# A helical minibinder against a (2Fe-2S)-binding protein

The target is a (2Fe-2S)-binding protein from a Bacteroidota bacterium, possibly a single domain of it, and the binder has 94 residues.

Target sequence: MFFKTEVRWYRIYASAEEARARIPLNKAEAITVGGKKICIAHTSEGLFAIQDKCPHNGFSLSQGVCTEDNAIVCPLHRYRFDLRTGRAKSGLGDAGRVYPVESRDDGVYLGMEYTKFSLF

Starting design: NLLLRHLRILIRITRRLVRMLQPRLRYYQRRRQQRQQRRQQRRQQGQQQQQQQQQNDEEAEDEADLDAIDLLEQIIEQLQKLMRMMRRYIRAHA

Backbone model:
């Protein structure tokens, strides 16, 4: 098969400790990964990644705050998006794209699906 | 030798395909860069709050262009690898 969906892993922080130092609990920061703006959220459940552009209005989600139900709140219209699924908590509207985050011995990694083309 | 003759033909076809794809890759790269430059100029001119929908559309176009760029780069790289392998085989058996 010449085309496959695979995951490209990017190291986004040197350690979980660095990530927690940069992102206070219930806050987020925007970073660029693979040319895309990603919101990295720090909740009591860990680190989560969602597209930075709010699906409703395009405002930066990293300017918002996290809630106890593991969502990020867009600061403009207060829409809430689940950080595991990207779905709006209202159940209506577009979902935000989420990305897996893994803490490993040598850093924190973000996974990004891509189309892999290979002849070999 | 029949195999070597076919390999030389395939190299020419593959080279032409790479030469057709490279301008398409550059087109997507330039298009994305131009959108980014326009947004940067708007910020420098203090027009950041205007046209929120236009900025949202441009960022979506940037992400789609990134996906196209990534795939084209992979295809070109794989075709170039194929040509290197075919040339190595010809040198070893000619």
């Amino acid at each position: 098969m010449f085309f496959k969906t695979e995951v490209r892993w990017y190291r986004i922080y040197a350690s979980a400790e660095e990530a927690r130092a940069r992102i206070p609990l219930n806050k987020a920061e925007a970073i660029t990964v693979g040319g895309k703006k990603i919101c990295i959220a720090h909740t009591s459940e860990g680190l989560f990644a969602i597209q930075d552009k709010c699906p409703h209005n395009g405002f930066s989600l990293s300017q918002g705050v996290c809630t106890e139900d593991n969502a990020i709140v867009c600061p403009l219209h207060r829409y809430r998006f689940d950080l595991r699924t990207g779905r709006a908590k209202s159940g209506l509207g577009d979902a935000g794209r989420v990305y897996p985050v893994e803490s490993r011995d040598d850093g924190v990694y973000l996974g990004m699906e891509y189309t892999k083309f290979s002849l070999f | 030798n029949l195999l070597l003759r076919h390999l030389r033909i395939l190299i020419r076809i593959t080279r032409r395909l790479v030469r057709m794809l490279q301008p398409r890759l550059r087109y997507y790269q330039r298009r994305r860069q131009q959108r980014q430059q326009r947004r940067q100029q708007r910020r420098q001119q203090g027009q950041q709050q205007q046209q929120q929908q236009q900025q949202n559309d441009e960022e979506a176009e940037d992400e789609a262009d990134l996906d196209a760029i990534d795939l084209l780069e992979q295809i070109i790289e794989q075709l170039q690898k194929l040509m290197r392998m075919m040339r190595r085989y010809i040198r070893a058996h000619a």

The starting design lays its second helix across the target. At one end, binder Asn56 rests on target Lys53. Further along, binder Glu63, Asp67 and Asp70 face target Lys36 and Arg8, with both aspartates forming salt bridges. Binder Gln74 hydrogen-bonds to the backbone of target Thr115 and Phe117, and the following turns cover the target's tail as far as Phe120.

Every structure and outcome here comes from computation, so each is plausible but untested by experiment.

## Round 1: Glu63 to Asp, Leu66 to Ile, Gln78 to Val

Binder Glu63 lies against target Lys36, and Leu66 against Gly35. Gln78 covers target Phe117, Ser118 and Leu119 and hydrogen-bonds to the Leu119 backbone. With all three substitutions, predicted binding is weaker.

Asp63 and Ile66 keep their partners, and Ile66 also reaches Lys36. Val78 loses Ser118 and the hydrogen bond, while binder Lys81, Leu82 and Met85 all leave target Phe120. A loosened tail may explain the result, though no single substitution can be blamed.

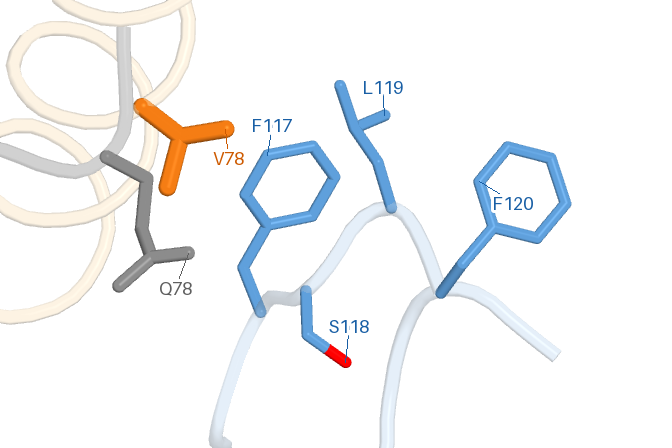
Gln78 to Val beside target Phe117 through Phe120, with the old side chain gray, the new one orange and target residues blue. Here and below, any dashes link polar atoms that lie close in one sampled model; the description keeps to bonds found in a majority of the models.

## Round 2: Asp70 to Phe

Binder Asp70 forms a salt bridge with Arg8, on a target strand. Phenylalanine here makes a far poorer predicted binder.

The model finds no reliable placement for it. Losing the charge pair and inserting a bulky ring probably both hurt.

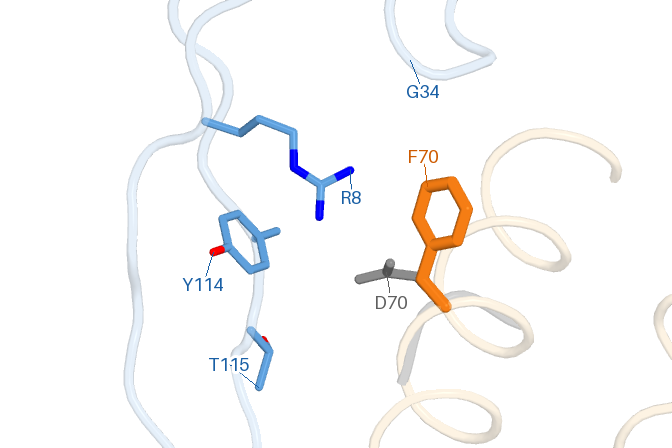
Asp70 to Phe near target Arg8, Tyr114 and Thr115.

## Round 3: Leu82 to Ser

Binder Leu82 nestles against target Leu119 and Phe120. Serine weakens predicted binding.

Ser82 only grazes Leu119 and misses Phe120. A small polar side chain likely leaves these oily residues poorly covered.

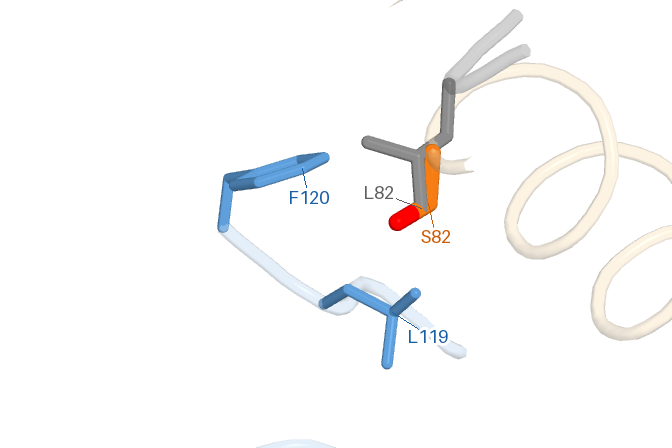
Leu82 to Ser beside target Leu119 and Phe120.

## Round 4: Glu63 to Arg

This substitution reverses the charge of binder Glu63, which leans on target Lys36. Predicted binding is much weaker.

No convincing bound arrangement emerges. Arginine is probably repelled by target Lys36 and neighbouring Lys37.

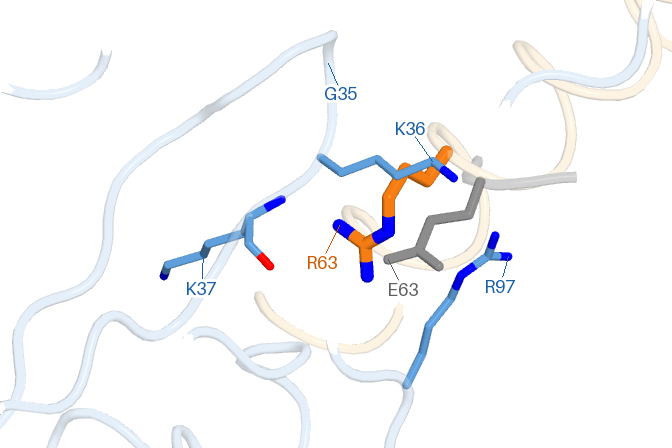
Glu63 to Arg near target Gly35, Lys36 and Lys37.

## Round 5: Asp70 to Glu, Leu71 to Val, Lys81 to Arg

Binder Asp70 pairs with target Arg8, Leu71 touches Phe3, and Lys81 lies on Phe120. The combined variant is a much poorer predicted binder.

Its position on the target is uncertain, so contacts cannot identify the cause. Each substitution keeps its chemical class, which suggests that length and shape matter at one or more of these sites.

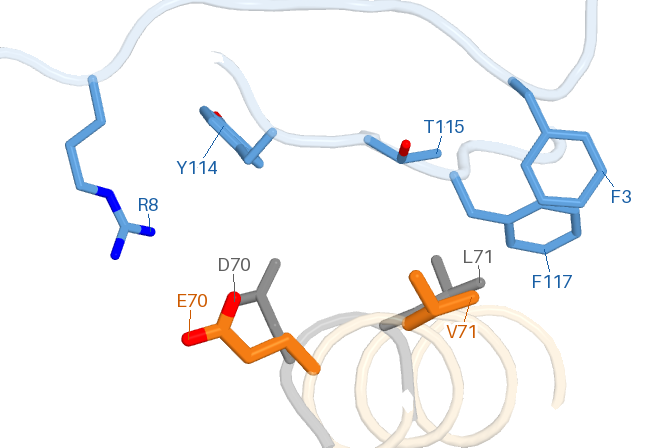
Leu71 to Val and Asp70 to Glu near target Phe3, Arg8 and Tyr114.

## Round 6: Leu66 to Ala

Binder Leu66 sits over Gly35, in a target loop. With alanine, predicted binding is stronger, and this variant becomes the running best.

Ala66 still touches Gly35, so the contacts do not explain the gain. Glycine offers little to pack against, and a small, helix-favoring residue may fit more comfortably.

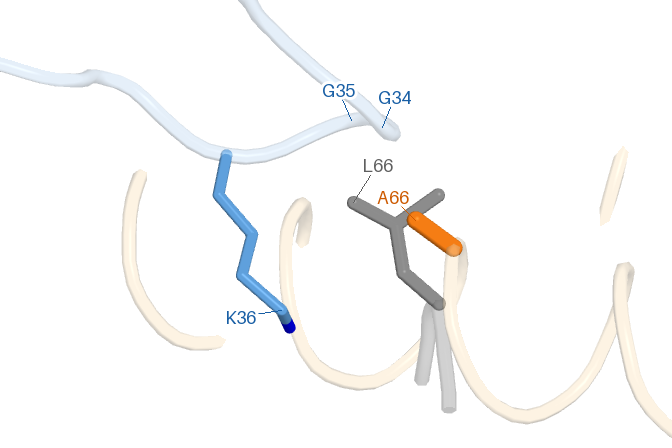
Leu66 to Ala beside target Gly34, Gly35 and Lys36.

## Round 7: Gln78 to Glu

Binder Gln78 spans target Phe117 to Leu119 and bonds to the Leu119 backbone. Glutamate leaves predicted binding about the same, and the running best keeps glutamine.

Glu78 retains these contacts, although binder Lys81 slips off target Phe120. Similar length and hydrogen-bonding ability seem to matter more than charge.

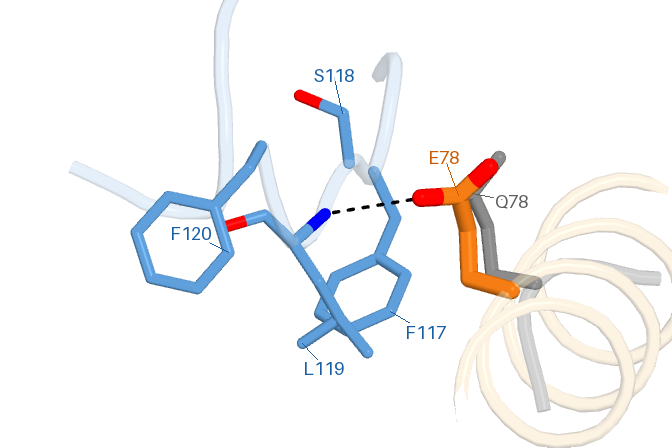
Gln78 to Glu alongside target Phe117 through Phe120.

## Round 8: Ile75 to Tyr

Binder Ile75 presses on target Phe117. The tyrosine variant is a poorer predicted binder.

Tyr75 keeps Phe117 and also reaches target Phe3. Extra contact need not mean a better fit, and the ring may be too bulky here.

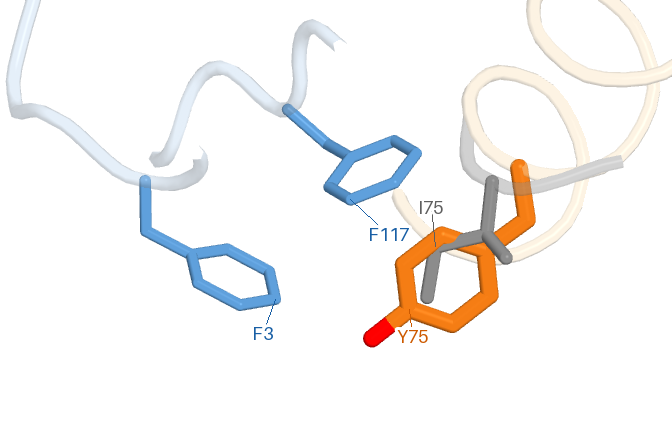
Ile75 to Tyr with target Phe3 and Phe117.

## Round 9: Ile75 to Phe

Binder Ile75, against target Phe117, now receives a ring without the hydroxyl. Predicted binding is weaker than for the running best.

Phe75 still meets Phe117. Since both aromatics fall short, the problem is probably ring size or shape rather than tyrosine's polarity.

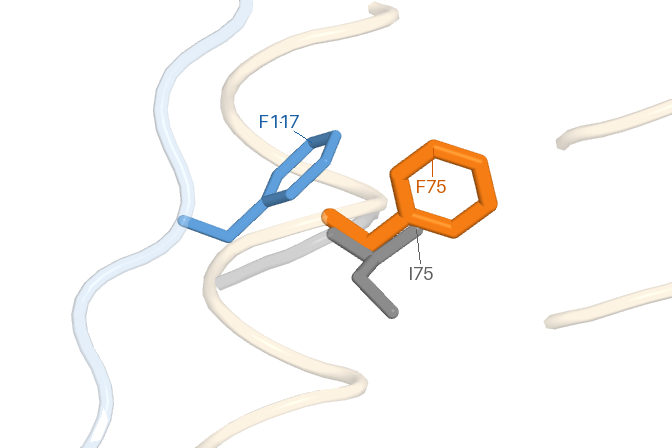
Ile75 to Phe against target Phe117.

## Round 10: Arg32 to Lys, Glu63 to Arg, Leu71 to Met

Binder Arg32, on the first helix, just brushes target Gly35. In the running best, Glu63 touches Lys36 and hydrogen-bonds to the Lys37 backbone, while Leu71 meets Phe3. Together, the substitutions make predicted binding far weaker.

The binder has no dependable placement. Arg63 alone had this effect in round 4, so little can be concluded about Lys32 or Met71.

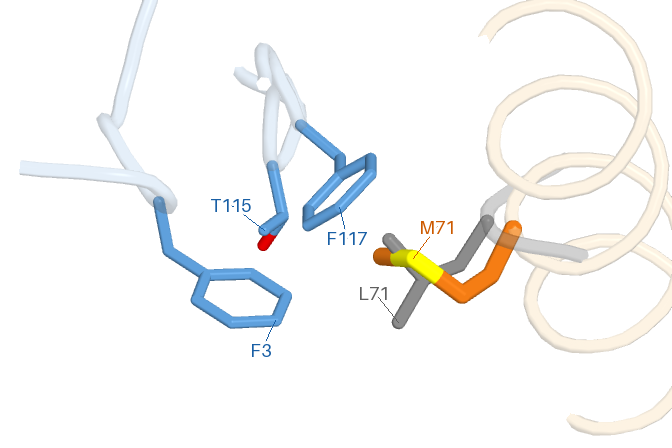
Leu71 to Met near target Phe3, Thr115 and Phe117, with the variant overlaid on the earlier design's pose.

## Round 11: Leu71 to Pro

Binder Leu71 contacts target Phe3 from within the second helix. Proline yields a far poorer predicted binder.

The model cannot settle on a complex. Proline lacks the backbone NH that a helix needs, so the damage may reflect a distorted helix as much as lost packing.

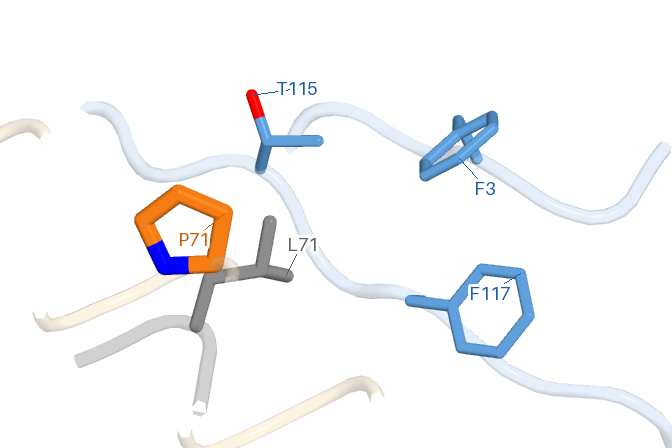
Leu71 to Pro near target Phe3, Thr115 and Phe117.

## Round 12: Glu63 to Tyr

Binder Glu63 engages target Lys36 and the Lys37 backbone. With tyrosine, predicted binding is weaker.

Tyr63 preserves both interactions, though binder Asn56 loses a contact with target Gly58. A neutral residue costs less than positive arginine did, consistent with these lysines preferring a negative neighbour.

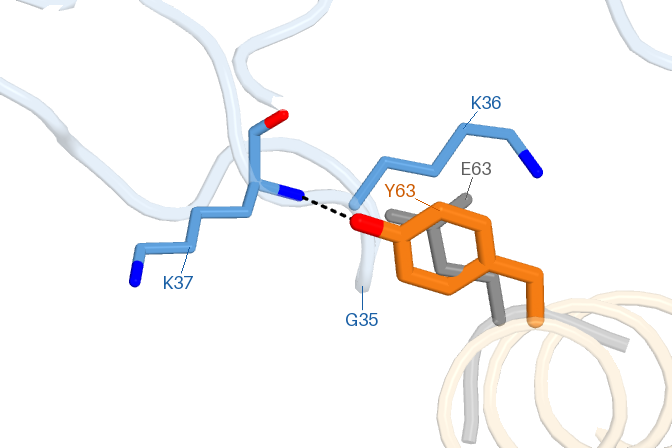
Glu63 to Tyr beside target Gly35, Lys36 and Lys37.

## Round 13: Met85 to Lys

Binder Met85 rests on Phe120, the target's last residue. Lysine gives a better predicted binder, the new running best.

Lys85 also rests on Phe120, leaving the gain unexplained by contacts. Its hydrocarbon stem can cover the ring, and its positive tip might favor the aromatic face or the terminal carboxylate.

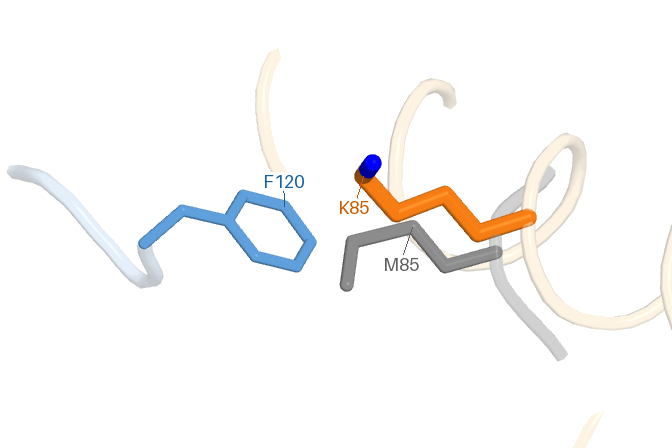
Met85 to Lys against target Phe120.

## Round 14: Ala60 to Asp, Gln78 to Glu, Met86 to Leu

Binder Ala60 hardly reaches target Lys53, Gln78 lies along Phe117 to Leu119, and Met86 has no lasting target contact. Predicted binding is stronger, and all three substitutions enter the running best.

Asp60 forms a salt bridge with Lys53, Glu78 keeps glutamine's contacts, and Leu86 stays off the interface. The new charge pair is the likeliest explanation, but Asp60 is never tested alone.

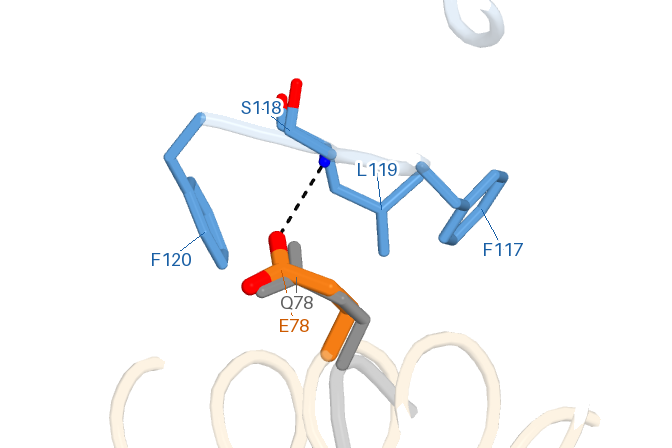
Gln78 to Glu next to target Phe117 through Phe120.

## Round 15: Asp70 to Phe

In the updated running best, binder Asp70 still pairs with target Arg8. Phenylalanine makes predicted binding much weaker.

This time the model places the ring against target Tyr114, with the salt bridge gone. Aromatic packing apparently cannot replace that charge pair.

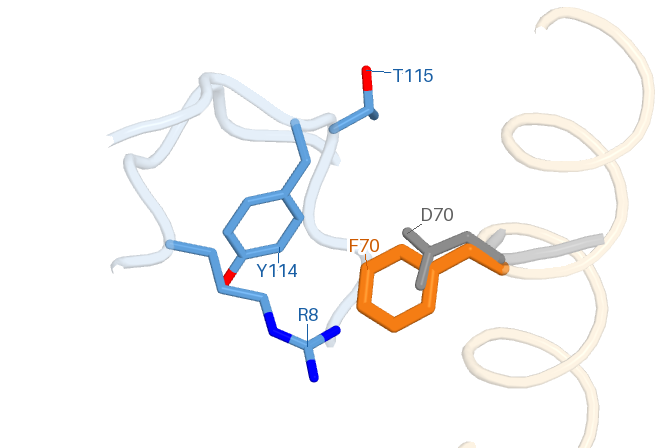
Asp70 to Phe among target Arg8, Tyr114 and Thr115.

## Round 16: Glu78 to Gln

Binder Glu78 covers target Phe117 to Leu119 and bonds to the Leu119 backbone. Restoring glutamine leaves predicted binding essentially unchanged, so Glu78 stays.

Gln78 makes the same contacts. This agrees with round 7 and suggests that the gain in round 14 comes from Asp60, Leu86 or both.

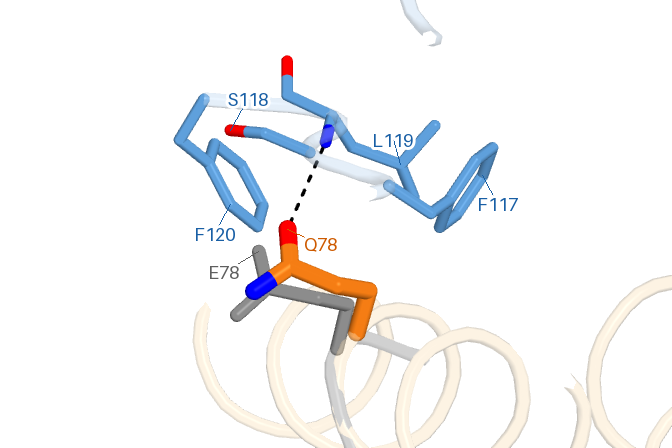
Glu78 to Gln beside target Phe117 through Phe120.

## The final design

The best design overall comes from round 14 and carries Ala60 to Asp, Leu66 to Ala, Gln78 to Glu, Met85 to Lys and Met86 to Leu. It is a far better predicted binder than the start, with a confidently modelled interface.

Final design: NLLLRHLRILIRITRRLVRMLQPRLRYYQRRRQQRQQRRQQRRQQGQQQQQQQQQNDEEDEDEADADAIDLLEQIIEELQKLMRKLRRYIRAHA

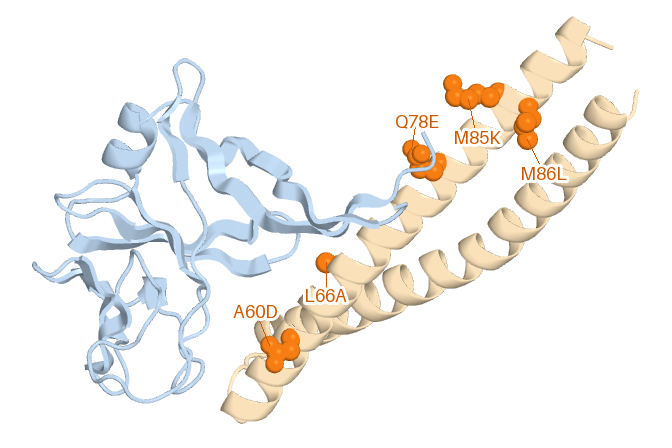
The whole final complex, with the target pale blue, the binder pale orange and side chains that differ from the start as orange spheres.

## What this target wants from a binder

The predictions favor a helix with an acidic stretch followed by a largely hydrophobic one. Binder Asp60, Asp67 and Asp70 form salt bridges with target Lys53, Lys36 and Arg8 respectively, and Glu63 sits beside Lys36. Positions 63 and 70 do best with their original acids, while position 66 prefers alanine to leucine.

Further along, the modelled interface relies on binder Leu71 against target Phe3, Ile75 against Phe117, and Leu82 against Leu119 and Phe120. Binder Gln74 and either glutamine or glutamate at 78 hydrogen-bond to the tail's backbone, and lysine is preferred to methionine at 85.

The predictions argue against positive charge at binder position 63, aromatic rings at 63, 70 or 75, a small polar residue at 82, and proline at 71 within the binding helix.